# Mutating an antibody Fv against a helix-turn-helix protein

The starting design is an antibody Fv modelled against a helix-turn-helix protein from Promicromonospora, possibly just one domain of it. All structures and outcomes here are computed, with no experimental confirmation.

Target: MSDGQLRRMTGSEVWCAREALGLERSDLGRLLGNRAEIVRDWERGKLNVPFRVREQMDELEAITAKEVERLTADLRQMPQPVVVVYSDKEPQPPAVARFGVRWWRTVAARAAGNVPGTRIGTTSEIDSIGHES

Starting design: VH: QVQLQESGAEVMKPGASVKISCKATGYTLTIYIIEWVKQRPGHGLEWIGEILPSDGETYYNEKFKGKATFTADTSSNTAYMQLSSLTSEDSAVYYCARGRSFIDYWGQGTTLTVSS VL: DIELTQSPATLSVTPGDSVSLSCRASQSVLTLLHWYQQKSHESPRLLIKYANKLESGIPSRFSGSGSGTDFTLSINSVETEDFGMYFCQQTLIPPFTFGGGTKLEIK

A model of the two together, with the target as the first chain:
Amino acid sequence: MSDGQLRRMTGSEVWCAREALGLERSDLGRLLGNRAEIVRDWERGKLNVPFRVREQMDELEAITAKEVERLTADLRQMPQPVVVVYSDKEPQPPAVARFGVRWWRTVAARAAGNVPGTRIGTTSEIDSIGHES
Amino acid sequence: QVQLQESGAEVMKPGASVKISCKATGYTLTIYIIEWVKQRPGHGLEWIGEILPSDGETYYNEKFKGKATFTADTSSNTAYMQLSSLTSEDSAVYYCARGRSFIDYWGQGTTLTVSS
Amino acid sequence: DIELTQSPATLSVTPGDSVSLSCRASQSVLTLLHWYQQKSHESPRLLIKYANKLESGIPSRFSGSGSGTDFTLSINSVETEDFGMYFCQQTLIPPFTFGGGTKLEIK
Repeated sequence: MSDGQLRRMTGSEVWCAREALGLERSDLGRLLGNRAEIVRDWERGKLNVPFRVREQMDELEAITAKEVERLTADLRQMPQPVVVVYSDKEPQPPAVARFGVRWWRTVAARAAGNVPGTRIGTTSEIDSIGHES
Repeated sequence: QVQLQESGAEVMKPGASVKISCKATGYTLTIYIIEWVKQRPGHGLEWIGEILPSDGETYYNEKFKGKATFTADTSSNTAYMQLSSLTSEDSAVYYCARGRSFIDYWGQGTTLTVSS
Repeated sequence: DIELTQSPATLSVTPGDSVSLSCRASQSVLTLLHWYQQKSHESPRLLIKYANKLESGIPSRFSGSGSGTDFTLSINSVETEDFGMYFCQQTLIPPFTFGGGTKLEIK
């Protein structure tokens, strides 16, 4: 009976979930069809959070978790596991462009935590490391 | 057994108003969203909007603002949609449905015919 | 509004054929895309939720795939009870629009 009625997320719950996913307000806004200012107003309590946002945030977490699983599996198959991360100024794979470079760093960090010895770096950082080995 | 029972078919004159009921049985109305959907031959399905019966908050497709009004009576476990200023374009089958994101149960539909 | 374009509009097949129905969104809907079946003179019923999750009680010959803008409903070995209309719906951004539908009919 603890879930007998629908309840909106609080602004703080949205804020914490967004930060845990590594999404900037502009990223979350774009993904949910809202401006960054609307997301800010939800988080600060100026606007009620729409009731459907809870399921949308849960789905974003599920998507993120699946990407972490996929990356973890890939890293386990590599003799020297490495993850490339990106800046806003360089071309990004479609998923990174869609969710954002900060989100991808969150995914990378979670996957690296699952596979000890994983190195994380930019393309140039990884090229330098590969040259030394 | 979850069921949404809509009120019966209506034949109305242009300019009138009609109120369609949607009685929920097998669950408590306030634990799901009630969606309203219009279906005309050749036009497929149109989302009219939704109501959260626990607090009465409504969201309307902009196309139906001023046309449709949703209410809910939690004591009778029944949701309602009123359509105002009827025209022939309002002739359709109207469904109530329940969900939280996807729709898992649909009413049987209410046929509305608007004719002069 | 997010437009969902379903293709083909009509698909004529013989029972036993395997088919795929397309739903394309005008912008990303993540995985919040659901599939419904509507048989003649009946209300719609849910088949697939969240792009690829089969609803309880739906035969395993139905499956869904896709994310973002391109989604597919697949029916492996169509049965006579499968003929009817198929609609997709997105529930990310209001209004929560439906596709125009695909009619699956006997050849």

Numbering is sequential along each chain, and binder residues are marked VH or VL. VH meets the target's N-terminal loop and the helical residues F51 and R52, forming salt bridges to target R8 and R52. VL lies farther along that helix, hydrogen-bonding to target E55, Q56 and E59 and covering nonpolar side chains at target L32, L60, I63 and F99.

Each variant is built on and compared with the working design, the best one so far.

## Variant 1: VH I31N and VH Y32I

In CDR-H1, VH I31 rests against target G4, and VH Y32 grazes target L6. Mutating both is predicted to weaken binding. The variant has no reliable pose, so its contacts are unknown. Either the polar asparagine or the loss of the aromatic ring could be responsible.

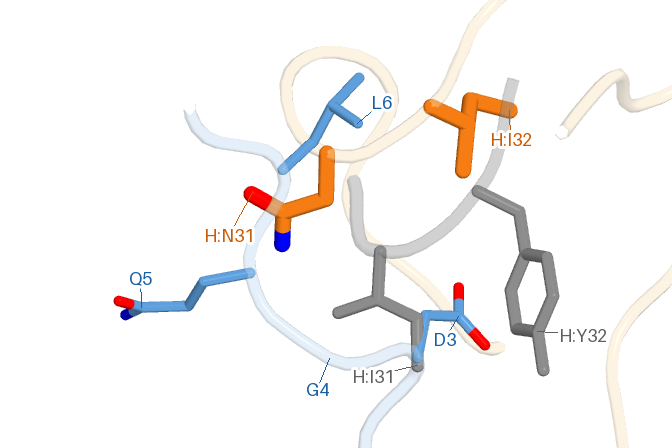
VH I31N and Y32I by target D3, G4, Q5 and L6, with old side chains gray, new ones orange and target residues blue. Here and below, any dashes link polar atoms that lie close in one sampled model; the text goes by what most predictions agree on, which may be fewer bonds.

## Variant 2: VH T30A and VL I93V

VH T30 only brushes target Q5 and L6, while VL I93 in CDR-L3 packs against target L32 and G33. Together, these mutations are predicted to be strongly deleterious, and the Fv cannot be placed with confidence. Valine may leave a gap beside the target leucine, although the loss of threonine could also matter.

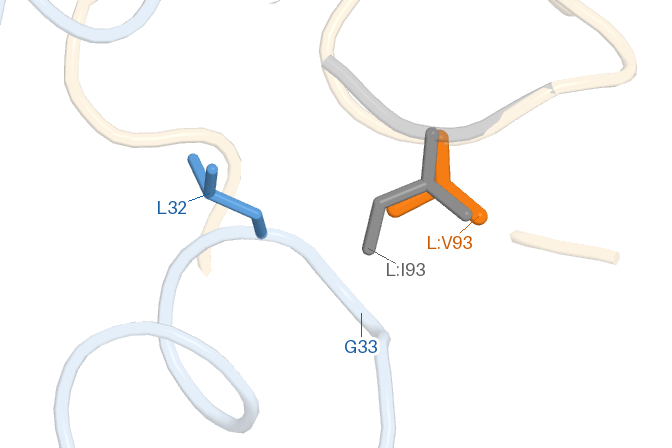
VL I93V by target L32 and G33, with the variant laid onto the earlier pose.

## Variant 3: VH E57D and VL I93W

VH E57 in CDR-H2 forms a salt bridge with target R8, and VL I93 covers target L32 and G33. The pair is predicted to weaken binding, and no dependable pose emerges. Aspartate keeps the charge but shortens its reach, while tryptophan adds considerable bulk. Either could disturb the fit.

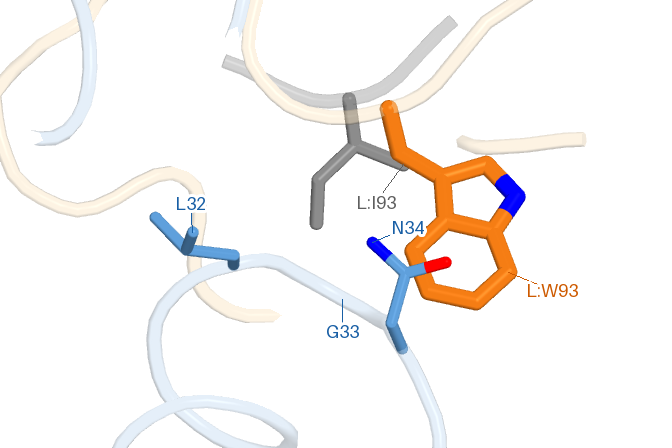
VL I93W by target L32, G33 and N34.

## Variant 4: VL L92Q

VL L92 in CDR-L3 packs against target L32 and Q56, and its backbone hydrogen-bonds to that glutamine. This single mutation is predicted to weaken binding greatly, leaving the pose uncertain. Glutamine offers the same backbone groups, so the loss probably comes from replacing leucine's branched, nonpolar side chain.

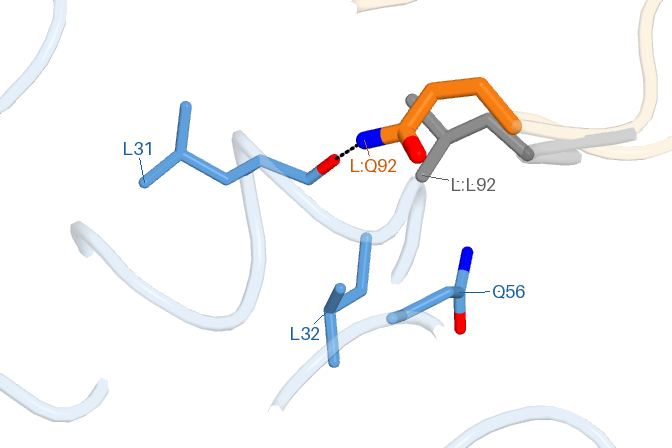
VL L92Q by target L31, L32 and Q56.

## Variant 5: VH I33Y

VH I33 in CDR-H1 sits against target F51 and R52. Tyrosine here is predicted to be strongly deleterious, and the complex has no trustworthy pose. A compact aliphatic group seems to suit this surface better than a long ring tipped with a hydroxyl.

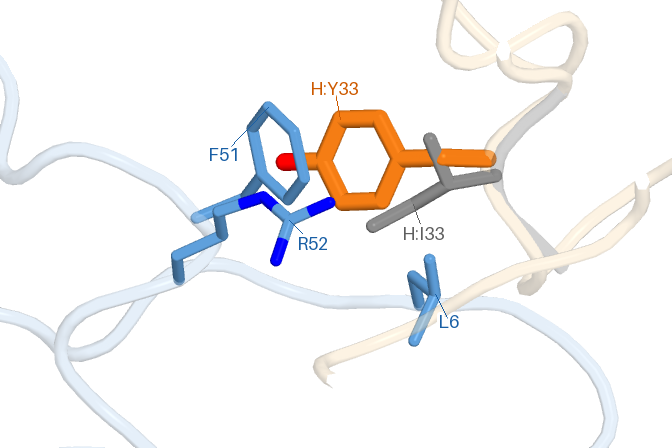
VH I33Y by target L6, F51 and R52, with the variant laid onto the earlier pose.

## Variant 6: VH I33T and VH R100W

VH I33 contacts target F51 and R52, while VH R100 in CDR-H3 lies against target L6. Changing both is predicted to weaken binding sharply, with no settled pose. Threonine offers less nonpolar surface than isoleucine, and tryptophan replaces a flexible cation with a rigid ring. Their effects cannot be separated.

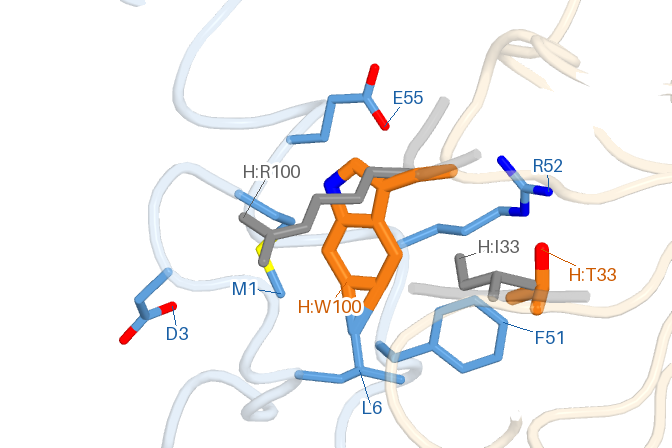
VH I33T and R100W by target L6, F51, R52 and E55.

## Variant 7: VH S101R

VH S101 in CDR-H3 hydrogen-bonds through its backbone to target R52 and E55. The mutation is predicted to be deleterious, and the resulting pose is unreliable. Although arginine could in principle pair with target E55, it may crowd this close backbone approach or be repelled by target R52.

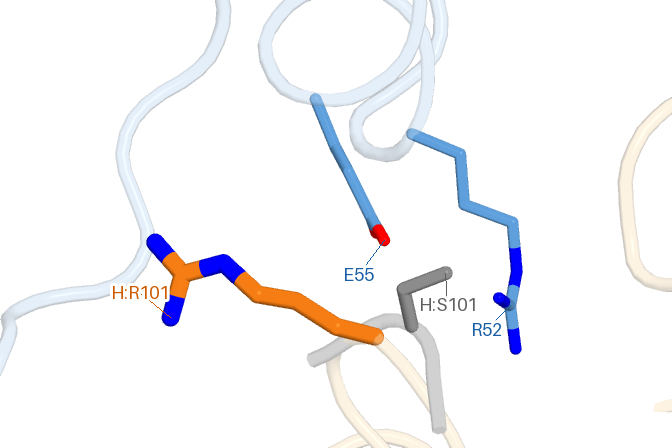
VH S101R by target R52 and E55.

## Variant 8: VH R100Y

Here VH R100, which packs against target L6, changes alone. Tyrosine is predicted to weaken binding and yields no convincing pose. Arginine's long, flexible chain and positive charge may suit a site near the acidic target residues D3 and E55.

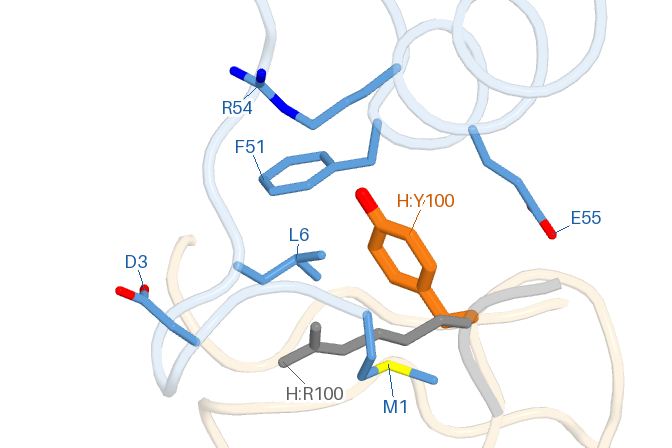
VH R100Y by target D3, L6, F51 and E55.

## Variant 9: VH I31R and VH L52A

VH I31 touches target G4, and VH L52 in CDR-H2 packs against target F51. The combination is predicted to strengthen binding and becomes the working design.

VH R31 lightly skims target D3 through L6, and VH A52 still reaches target F51. Elsewhere, VL L30 gains contact with target I63, while VL L92 loses its packing on target L32. Arginine may complement target D3, or alanine may let the Fv settle differently, but neither mutation is tested alone.

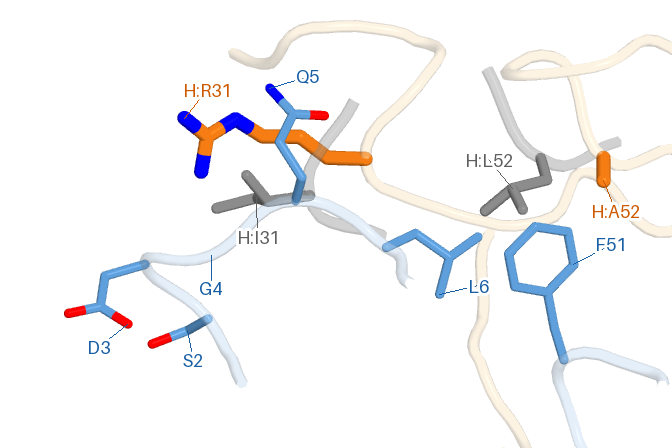
VH I31R and L52A by target D3, G4, Q5, L6 and F51.

## Variant 10: VH T30V, VH D55E and VH R100S

VH T30 grazes target Q5 and L6. VH D55 in CDR-H2 pairs with target R8 and packs against target F51. VH R100 contacts target L6 and now hydrogen-bonds to the backbone of target G4.

The triple mutation is predicted to be highly deleterious, with no reliable placement. Serine probably cannot reach as arginine does, and the longer glutamate may misalign the salt bridge. The valine could also contribute.

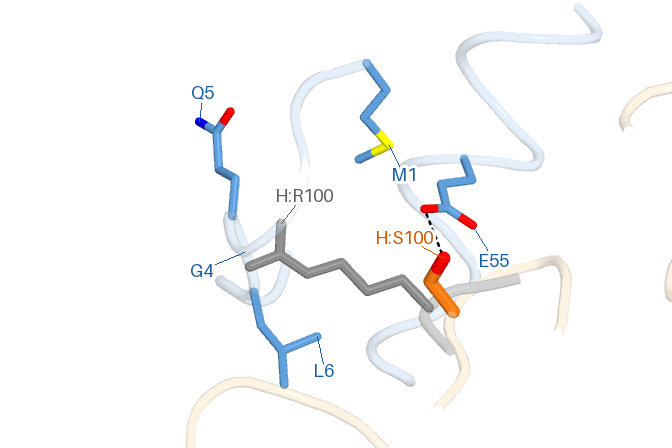
VH R100S by target G4, Q5, L6 and E55.

## Variant 11: VL S28D

VL S28 in CDR-L1 rests against target R98. Aspartate here is predicted to be beneficial, and it joins the working design. VL D28 forms a salt bridge with target R98. This is the likely source of the gain, since a short acid adds a complementary charge where serine already reaches the arginine.

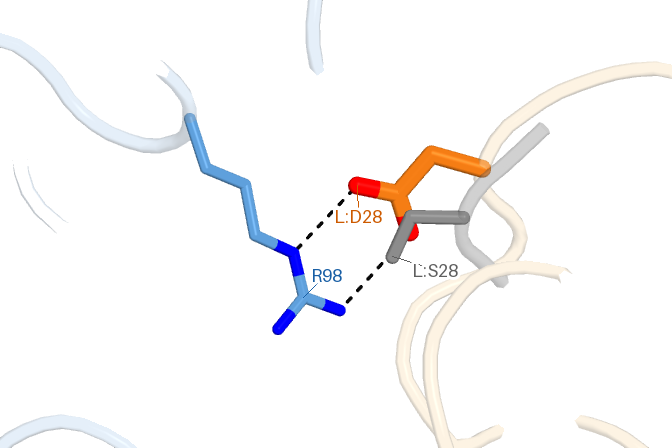
VL S28D by target R98.

## Variant 12: VH D104E and VL L92P

VH D104 in CDR-H3 has no persistent target contact, whereas VL L92 packs against target Q56 and bonds to it through the backbone. These mutations are predicted to weaken binding.

VH E104 also makes no steady contact, and VL P92 only skims target L31, L32, G33 and Q56. VL T91 and L32 pick up contacts with target Q56, and VH E57 bonds to target N48, but VH D55 and VL I93 lose packing. Proline's constrained backbone and short ring are the likelier cause, though the glutamate may act indirectly.

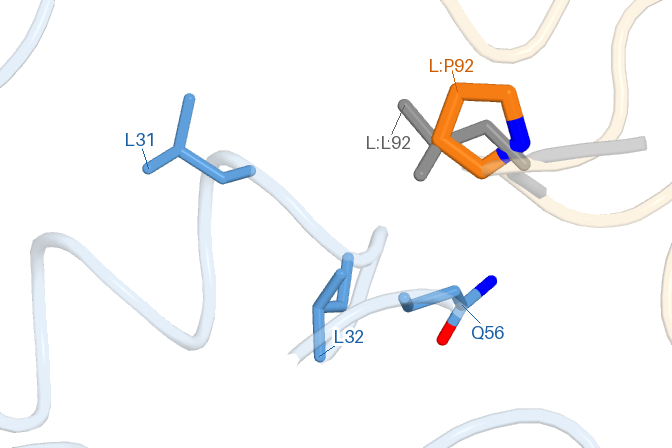
VL L92P by target L31, L32 and Q56.

## Variant 13: VH Y32F, VH R100E and VL L30P

VH Y32 brushes target L6. VH R100 packs against that leucine and hydrogen-bonds to target G4 and R52. VL L30 in CDR-L1 covers target L60, I63 and F99.

This set is predicted to weaken binding severely, and its pose is unresolved. Charge reversal near target acids and proline at a hydrophobic patch are both plausible causes. The cost of the missing tyrosine hydroxyl is unknown.

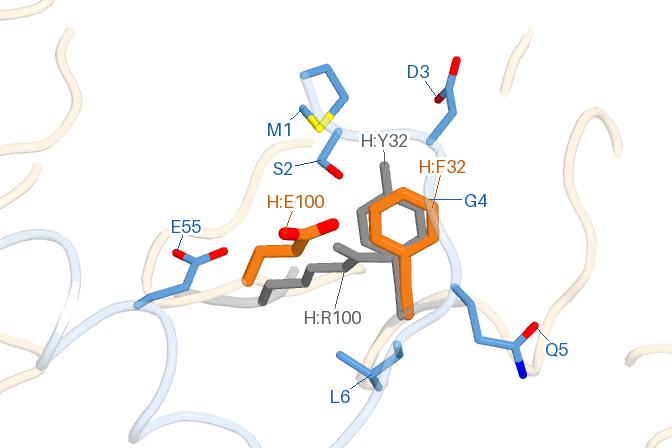
VH R100E and Y32F by target D3, G4, L6 and E55, with the variant laid onto the earlier pose.

## Variant 14: VL L30S, VL T31H and VL L92G

VL L30 packs against target L60, I63 and F99, VL T31 hydrogen-bonds to target E59, and VL L92 engages target Q56. Replacing all three is predicted to be strongly deleterious.

VL S30 now touches target L31 instead. VL H31 packs against target E59, L60 and I63 without the hydrogen bond, and VL G92 just grazes target L32 and G33. VL Y50 also loses its bond to target E55. Removing two leucines probably lets VL shift, and the histidine's new contacts do not appear to compensate.

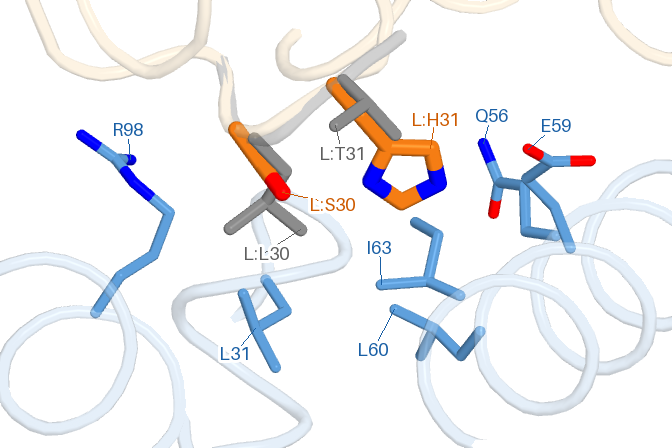
VL L30S and T31H by target L31, E59, L60 and I63, with the old binder laid onto the new pose.

## Variant 15: VH E57T, VH F102R and VL A51D

VH E57 forms a salt bridge with target R8. Neither VH F102 in CDR-H3 nor VL A51 in CDR-L2 has a steady target contact. The three mutations are predicted to strengthen binding, and all enter the working design.

VH T57 hydrogen-bonds to target R8, while VH R102 and VL D51 still lack lasting contacts. VH Y32 gains packing and a hydrogen bond with target D3, and VL Y50 trades its bond to target E55 for packing on target E59. Threonine may suffice because VH D55 already pairs with target R8, but the contacts do not reveal which mutation helps.

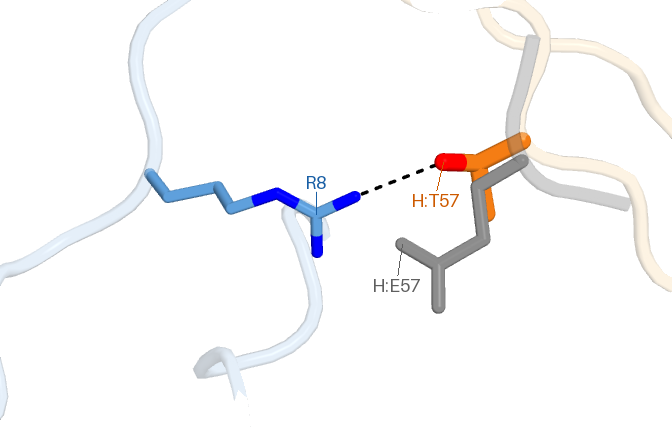
VH E57T by target R8.

## Variant 16: VL D28S

This mutation restores the original serine where VL D28 pairs with target R98. It is predicted to weaken binding greatly. VL S28 makes only glancing contact with the arginine, and a regained backbone hydrogen bond from VH S101 to target E55 does not offset the loss. Tested alone in both directions, this position supports the inference that the salt bridge matters.

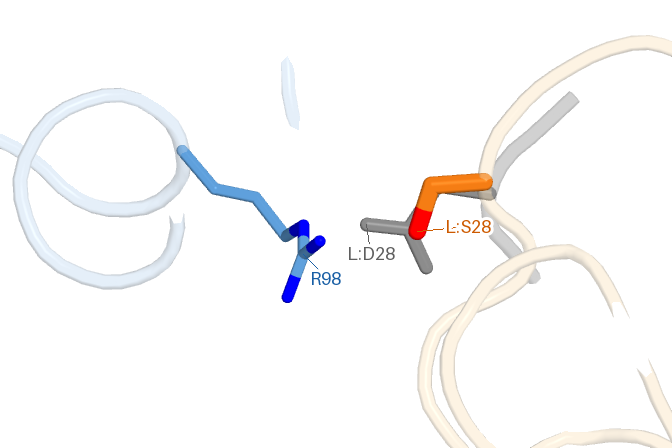
VL D28S by target R98.

## Variant 17: VH R31S and VH I33Y

VH R31 now hydrogen-bonds to the backbone of target D3 and G4, while VH I33 packs against target L6 and F51. The pair is predicted to be deleterious.

VH S31 loses those bonds and only skims the loop. VH Y33 keeps the packing, adds contact with target R52 and hydrogen-bonds to its backbone. Tyrosine can therefore be accommodated in this background, but its contacts apparently fail to make up for losing arginine and isoleucine.

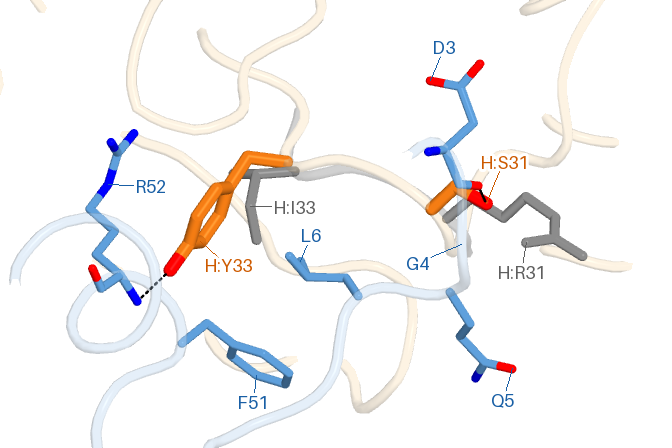
VH R31S and I33Y by target D3, G4, L6, F51 and R52.

## The resulting design

The best design is variant 15, which carries VH I31R, L52A, E57T and F102R with VL S28D and A51D. It is predicted to bind far more strongly than the starting design, and its modelled interface is confident.

Final design: VH: QVQLQESGAEVMKPGASVKISCKATGYTLTRYIIEWVKQRPGHGLEWIGEIAPSDGTTYYNEKFKGKATFTADTSSNTAYMQLSSLTSEDSAVYYCARGRSRIDYWGQGTTLTVSS VL: DIELTQSPATLSVTPGDSVSLSCRASQDVLTLLHWYQQKSHESPRLLIKYDNKLESGIPSRFSGSGSGTDFTLSINSVETEDFGMYFCQQTLIPPFTFGGGTKLEIK

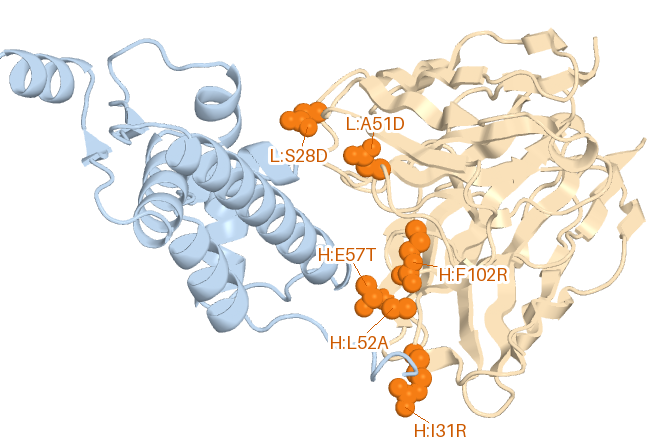
The whole final complex, with the target pale blue, the binder pale orange and side chains that differ from the start as orange spheres.

## What this target wants from a binder

The predictions favor aliphatic side chains on the target's nonpolar patches: VH I33 against target L6 and F51, VL L92 against target L32 and Q56, VL I93 against target L32 and G33, and VL L30 against target L60, I63 and F99. The first two have support from single mutations, the others only from combinations.

Around these patches, the models favor complementary charges and hydrogen bonds. The clearest case is VL D28 opposite target R98. VH D55 and T57 engage target R8, and VL T31 and K53 engage target E59. At the target's N-terminal loop, VH R31 and R100 reach the backbone while VH Y32 bonds to D3. Small residues fit at VH 52, beside target F51, and at VH 101, beside target E55.

The predictions argue against glutamine at VL 92, tyrosine at VH 33 or 100, arginine at VH 101 and removal of the acid at VL 28. Proline or very small residues in place of VL L30 and L92 also look unfavorable, though these appear only alongside other mutations.